Designing a minibinder for a toothed whale lipocalin

The target was neutrophil gelatinase-associated lipocalin, isoform X2, from toothed whales.

Target sequence: MPLGLLWLGLSLLGALHTRAQDSTPSLIPAPPLFRVPLQPNFQPDQFQGKWYIVGLAGNAFKKEEQGQFKMYTTTYELKEDRSYNVTSTLLRDGRCVHWIRTFVPSSRPGQFTLGNIKGFPGVQSYTVQVATTNYNQFAMVYFKKVYKNQEYFKTTLYDQCIDDQ

Starting binder, 75 residues: QKKKEYYVDVVLRRRRRNDDDDEEEFERRKKMIKKALKNYFDDDDDIEEVPIFKNDDDDDVVSFKILLRFDDDDD

The predicted pose of the binder on its target:
């Protein structure tokens, strides 16, 4: 059999895997933003700094991502243009990995979108809402994204005081 | 009236130090997550926690599911 026929067979098998994925249970619908609290009088300068991620809830994380949770921090740094440089540090395969993105203020204080969304293949929208915080102990931040026509959400519980660093 | 059931995945960090304060803090964090989810989904009923099952031997990270029920006879 020619080599091109083998490649066609592998492509067809990939299509079958896509169909099998369609039989998975439906994801819980993402809560719309109006159901999520918004921190009153959000203070962007006070929210700056390093936050430890101590809780996650959502419809879109895999079992292997749970292991990364042990060294997962996110640092918010306010830029001159009032957007955030947002740096997350996590453990992957025994190494610390950093990834950086920009959160751009949107309609209301405490709401953001993802800067340079073209740099994130498959991401069609990305919304961040600071639901509640006291700026020096805890925060709850809601994330909603549309990725390849599917809506996902997570809510993240942040803590600033963690003993075993 | 029929209700649809959904699960939300939850992951919580348990241990920073090995003392009684860690257990109180863990329960507080769990309550905060549950309260947030109740508000987000406008659920008047108590949400049910599916019992915590450890699939891995990692005492620092606890995974579980929260069961949410909705009426879904619209549309």
């Amino acid at each position: 059999m020619p080599l091109g026929l083998l490649w066609l067979g592998l492509s067809l098998l990939g299509a079958l895997h896509t169909r099998a994925q369609d039989s998975t249970p439906s994801l819980i619908p993402a809560p719309p933003l109006f159901r999520v609290p918004l921190q009153p009088n959000f203070q962007p300068d006070q929210f700056q700094g390093k936050w430890y991620i101590v809780g996650l809830a959502g419809n879109a994380f895999k079992k292997e991502e749970q292991g990364q949770f042990k060294m997962y921090t996110t640092t918010y740094e306010l830029k001159e243009d009032r957007s955030y440089n947002v740096t997350s540090t996590l453990l992957r395969d025994g190494r610390c990995v950093h990834w950086i993105r920009t959160f751009v203020p949107s309609s209301r204080p405490g709401q953001f979108t993802l800067g340079n969304i073209k740099g994130f293949p498959g991401v069609q929208s990305y919304t961040v809402q600071v639901a509640t915080t006291n700026y020096n102990q805890f925060a709850m931040v809601y994330f909603k994204k549309v990725y390849k026509n599917q809506e996902y959400f997570k809510t993240t519980l942040y803590d600033q005081c963690i003993d075993d660093q | 009236q029929k209700k649809k059931e959904y699960y939300v995945d939850v992951v919580l960090r348990r241990r920073r130090r090995n003392d009684d304060d860690d257990e109180e803090e863990f329960e507080r964090r769990k309550k905060m997550i549950k309260k947030a989810l109740k508000n987000y989904f406008d659920d008047d009923d108590d949400i049910e926690e599916v019992p915590i099952f450890k699939n891995d031997d990692d005492d620092d990270v606890v995974s579980f599911k929260i069961l949410l029920r909705f009426d879904d006879d619209d549309d």

The site spanned the target's strand from Val54 to Gly58, neighbouring sheet residues such as Met140 and Phe153, and loops around Ile28 and Phe69. The binder met it mainly with its first strand and first helix.

All structures and binding outcomes here came from computation, not measurement. Mutated residues belong to the binder, and the residues they contact belong to the target. The starting binder served as the first lead.

1. The design with L12Y, Y40K, N55E and D60E was predicted to fall far below the current lead. No reliable binding pose emerged. Tyr40 had nestled among the target's Pro31, Val36, Pro37 and Tyr142 and hydrogen-bonded to Thr155, so losing its ring was a plausible cause, though not an isolated one.

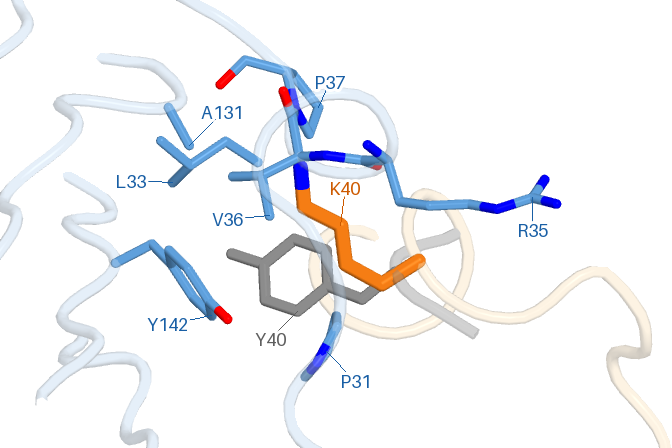
Y40K overlaid on the earlier pose near Pro31 and Tyr142, with the old side chain gray, the new orange and target residues blue. The close-ups each come from a single predicted structure, whose polar contacts are dashed; the text follows the consensus of the predictions, so the two can differ.

2. V8A, R13L, R16N and R29Y left the predicted hold about as it was. Ala8 gave up most of valine's packing, but Leu13 kept the backbone hydrogen bond to Val54, which needs no particular side chain. Tyr29 replaced a salt bridge to Asp159 with a hydrogen bond.

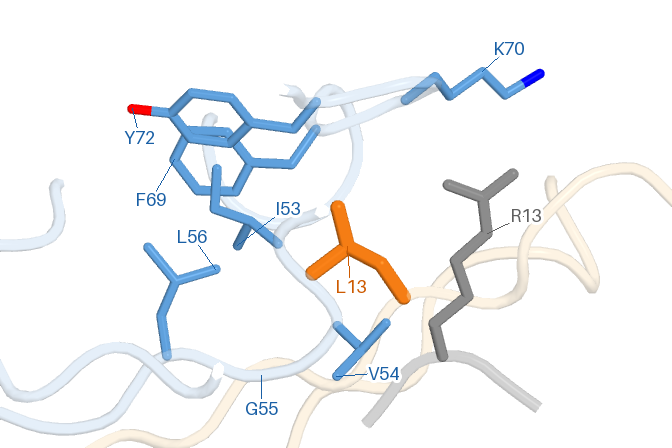
R13L beside the target's Val54 and Phe69.

3. With D9L, I33L, A36E and D42N, the binder was expected to associate less readily than the current lead. Asn42 lost the salt bridge to Arg35, and Glu36 put a charge against nonpolar Pro37 and Met140. Either could have hurt.

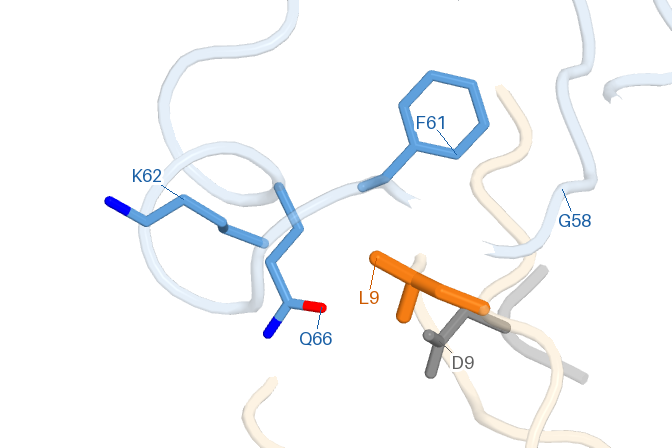
D9L near the target's Gly58 and Phe61.

4. Per the model, D9S, V10I, R29K and L68I probably lowered affinity. Ser9 kept its backbone bond to Gly58, while Lys29 lost the Asp159 salt bridge. Tyrosine had also lacked that bridge without an overall penalty, so the cause remained unclear.

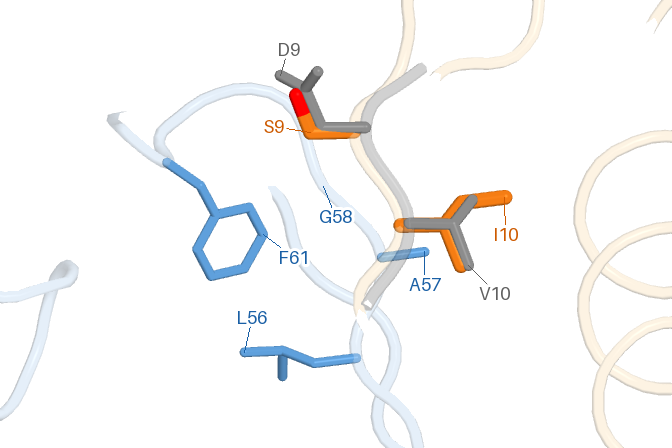
D9S and V10I alongside target residues Leu56 to Gly58.

5. With V8Y, R16L, L37Q and D58E in place, the binder underperformed the current lead in prediction. Tyr8 kept valine's partners despite its bulk. Polar Gln37 only grazed Ala57, where leucine had packed, suggesting a poorer fit to this nonpolar patch.

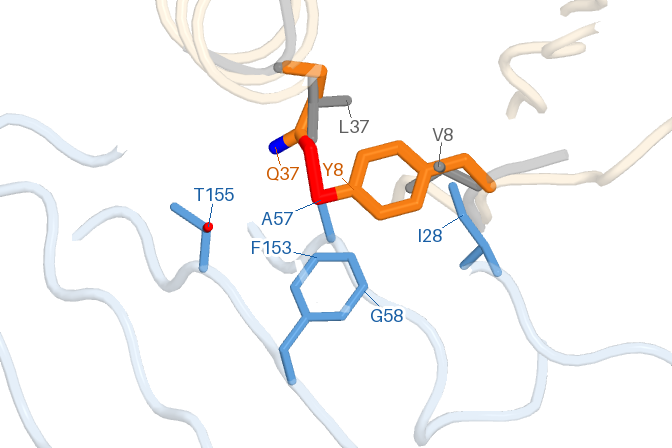
V8Y and L37Q near the target's Ala57 and Phe153.

6. The V11K, R16K, R29N and F41Y variant was predicted to perform better, and became the current lead. Tyr41 kept phenylalanine's packing on Ile28, Pro31 and Phe153, while its hydroxyl added a hydrogen bond to Pro29's backbone. Lys11 still lay against Phe61 and Phe69, as its long hydrocarbon stem allows. Lys16 left the interface and Asn29 dropped the Asp159 salt bridge. The new bond may have helped, but all four mutations went forward together.

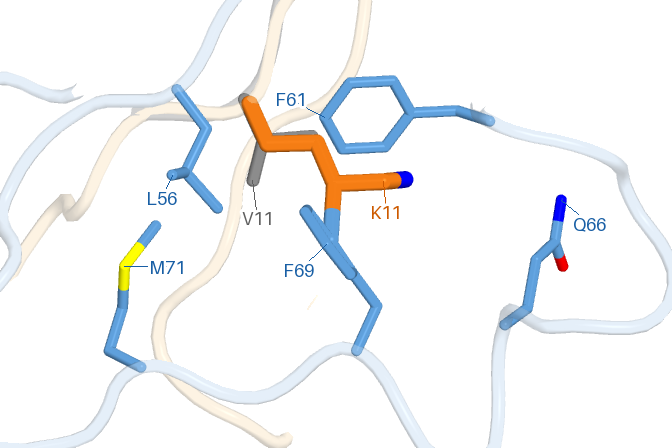
V11K beside the target's Phe61 and Phe69.

7. The binder with Y6F and K11Y matched the current lead in modelled binding. Phe6 kept the packing from Ser26 to Pro29, so the hydroxyl seemed dispensable there. Tyr11 preserved the backbone bond to Leu56 and also touched Gln66.

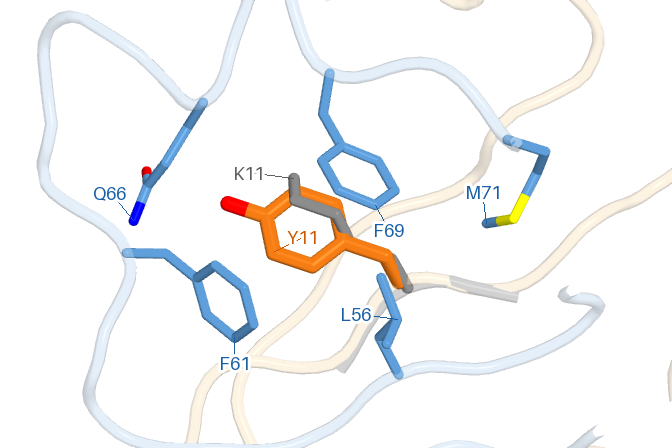
K11Y among the target's Phe61, Gln66 and Phe69.

8. D9N, D22S, E25I and D59P left the computed grip essentially unchanged. Asn9 reproduced aspartate's contacts without its charge, and positions 22 and 59 stayed off the target. Ile25 removed a negative charge near Asp159, to no evident benefit.

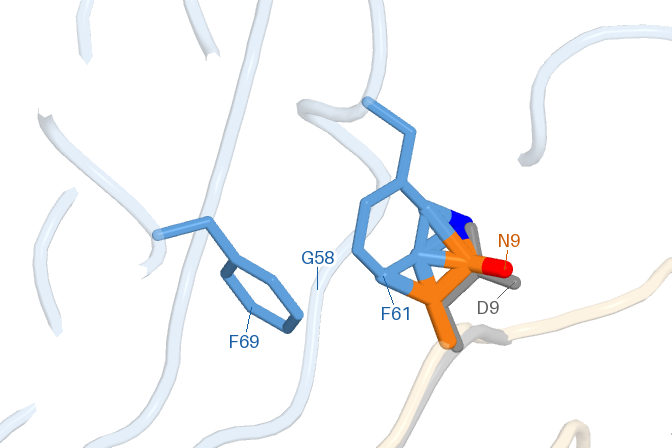
D9N near the target's Gly58 and Phe61.

9. The K11I and V61I design was expected to associate about as readily as the current lead. Ile11 kept the backbone bond and aromatic neighbours, again suggesting a tolerant position. Ile61 exchanged contact with Met71 for Phe69 and Lys70.

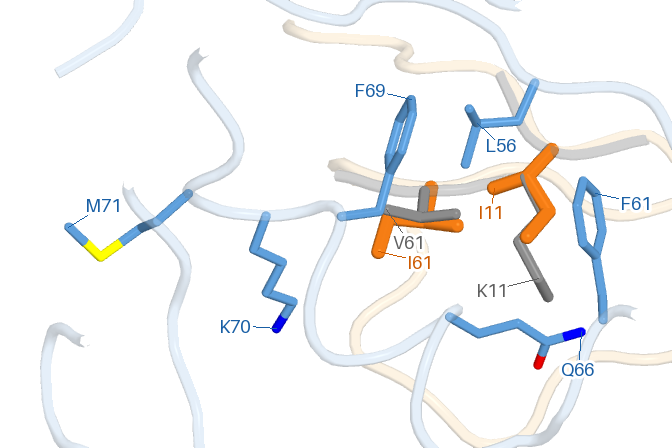
K11I and V61I near the target's Phe69, Lys70 and Met71.

10. In the model, R17H and E25R had little effect on affinity. Position 17 made no lasting contact either way. Reversing the charge at 25 might have attracted Asp159, but the arginine merely brushed it.

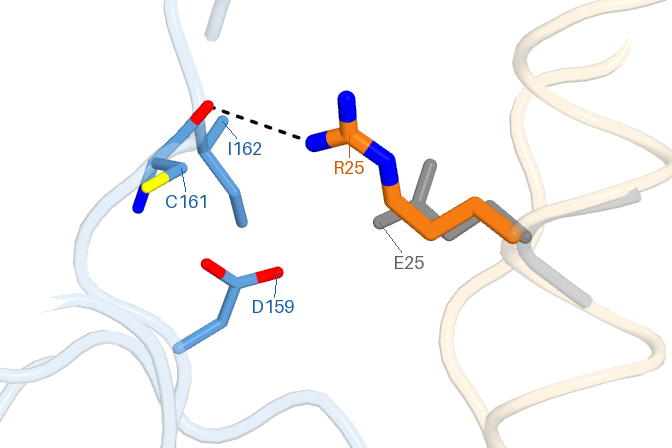
E25R near the target's Asp159 and Cys161.

11. With Y6F, V10M, R15E and L37E, the binder was predicted to do far worse than the current lead. The model could not place it confidently. Y6F had been tolerated in design 7, so suspicion fell on the others, particularly Glu37, a charge where leucine had packed on Ala57.

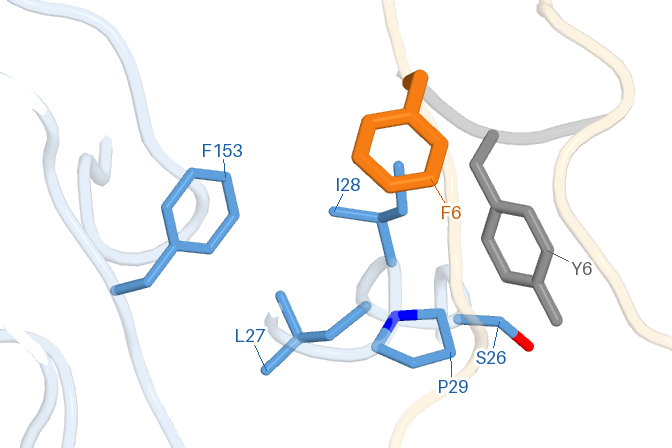
Y6F overlaid on the earlier pose beside target residues Ser26 to Pro29.

12. The N39T and D43I variant performed better in prediction, and both mutations entered the current lead. Asn39 had only skimmed Arg35, whereas Thr39, with its methyl group, packed against Pro37. Ile43 made no steady contact, but the binder's Ile33 now also reached Gly55, Ala57 and Leu157. The helix may have seated more snugly, though neither mutation was tested alone.

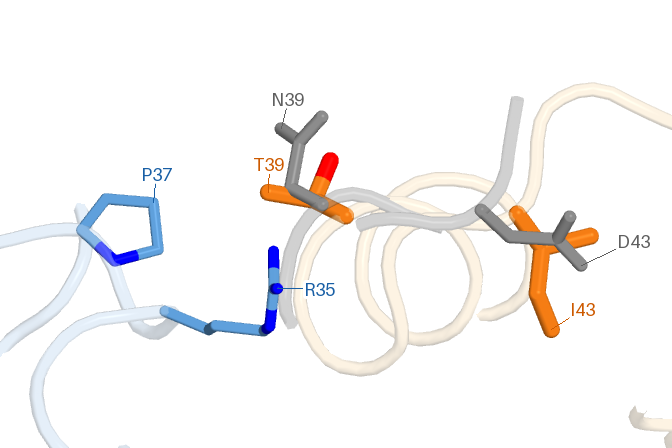
N39T and D43I with the target's Arg35 and Pro37.

13. The binder with V10T and Y40R was predicted to underperform the current lead. Position 10 remained marginal. Arg40 still hydrogen-bonded to Thr155 but lost Pro37 and Tyr142, suggesting that the bond could not make up for tyrosine's ring.

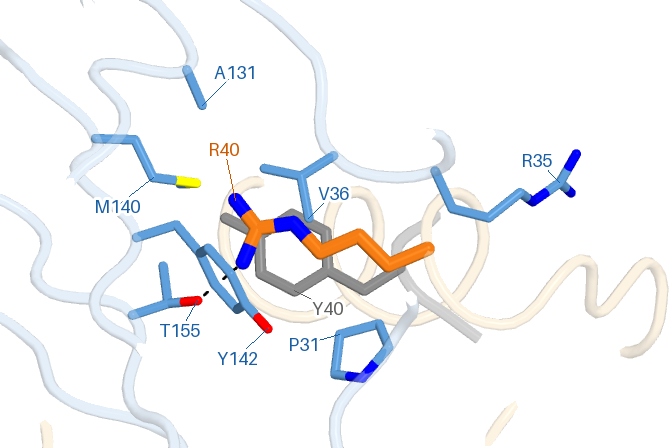
Y40R among the target's Pro31, Tyr142 and Thr155.

14. L12R, L37Y, Y40R and Y41Q left the predicted hold far looser, with no dependable pose. Both helix tyrosines were gone, and a bulky ring replaced the leucine that had met Ala57 and Phe153. Together, these changes probably disrupted the main nonpolar contact.

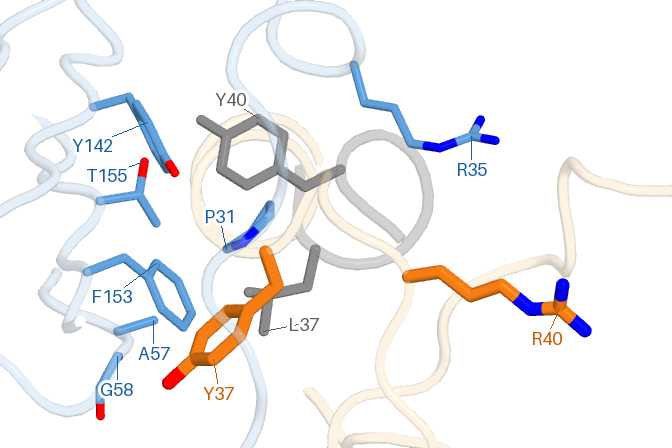
Y40R and L37Y overlaid on the earlier pose near the target's Ala57, Tyr142 and Phe153.

15. With R17K and E25K, the binder was expected to associate as readily as the current lead. Neither lysine engaged the target steadily, so relieving the like-charge pairing with Asp159 again brought no apparent gain.

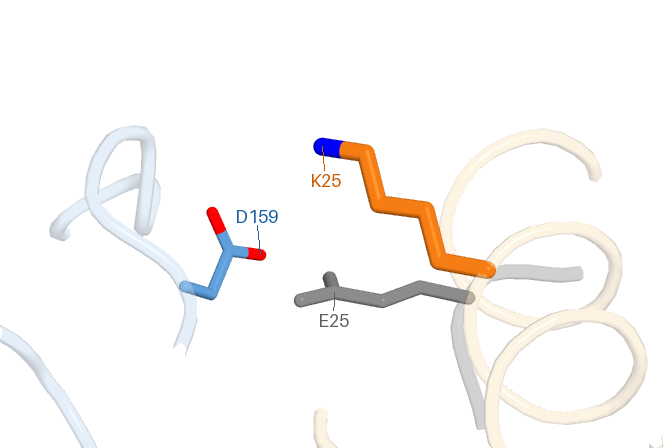
E25K and the target's Asp159.

16. Per the model, Y6H and R17F probably did not alter affinity. His6 kept only Ile28 among tyrosine's partners, and Phe17 found none. Broad packing at position 6 therefore seemed optional.

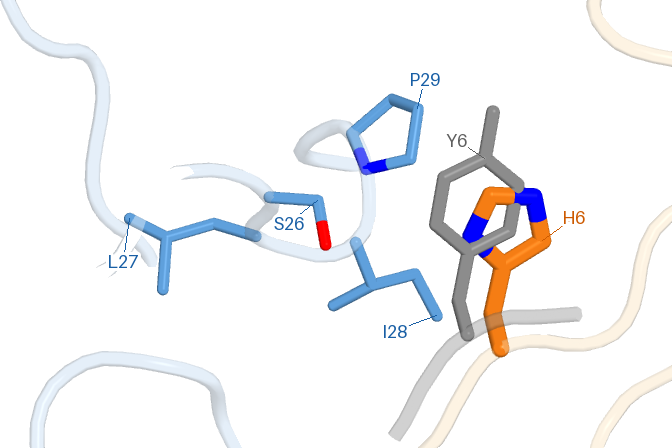
Y6H beside target residues Ser26 to Pro29.

17. With Y6K, D9L, K11V and Y40W in place, the binder fell below the current lead in prediction. Trp40 kept the packing and added Met140, but lost the Thr155 hydrogen bond, while the binder's Leu37 came away from Ala57 and Phe153. The larger ring may have displaced the helix. Val11 also shed contacts, including lysine's bond to the Gln66 backbone, so the cost could have been shared.

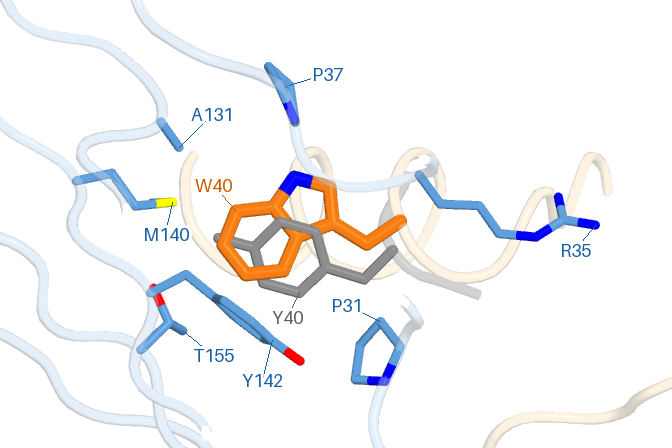
Y40W among the target's Met140, Tyr142 and Thr155.

18. The V8Y, K11Y, R15H and I33L variant was predicted to perform far worse than the current lead. His15 lost a salt bridge to Asp163, and both Tyr8 and Leu33 lost Ala57. K11Y had been tolerated earlier, whereas V8Y and I33L had each appeared in a weaker design. Still, the contacts did not fully explain so large a drop.

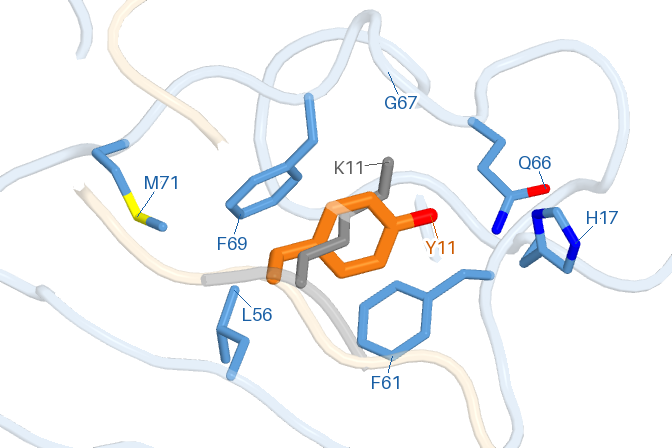
K11Y near the target's Leu56, Phe61 and Phe69.

The best design overall was design 12, which carried V11K, R16K, R29N, N39T, F41Y and D43I and was predicted to bind better than the start, with a confidently modelled interface.

Final sequence: QKKKEYYVDVKLRRRKRNDDDDEEEFERNKKMIKKALKTYYDIDDDIEEVPIFKNDDDDDVVSFKILLRFDDDDD

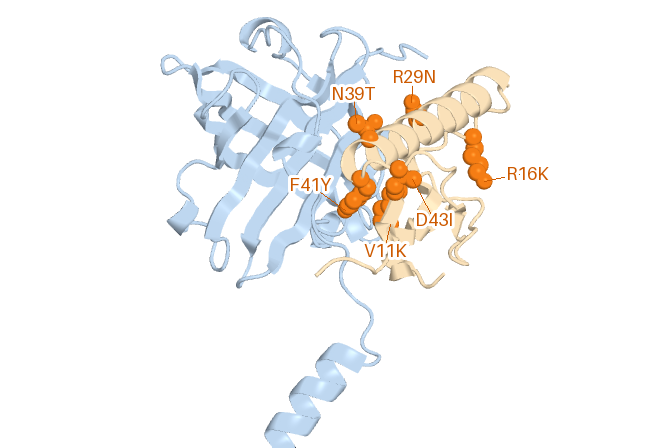
The final complex, with the target pale blue, the binder pale orange and side chains changed from the start as orange spheres.

So what did this target want? The predictions favored a binder strand pairing with the target's Val54, Leu56 and Gly58 through the backbones of positions 13, 11 and 9. Position 11 accepted lysine, tyrosine or isoleucine, while position 8 seemed to suit a small nonpolar side chain and position 9 aspartate or asparagine.

On the binder's helix, they favored nonpolar Met32, Ile33, Ala36 and Leu37 against the target's sheet, Thr39 against Pro37, and tyrosines at 40 and 41, each combining ring packing with a hydrogen bond. The binder's Arg15 and Asp42 added salt bridges to the target's Asp163 and Arg35.

They disfavored replacing Tyr40, putting polar or bulky residues at 37, and placing tyrosine at 8 or leucine at 33, although each of these was tried only alongside other mutations. Changing the charge at 17 or 25 offered no predicted advantage.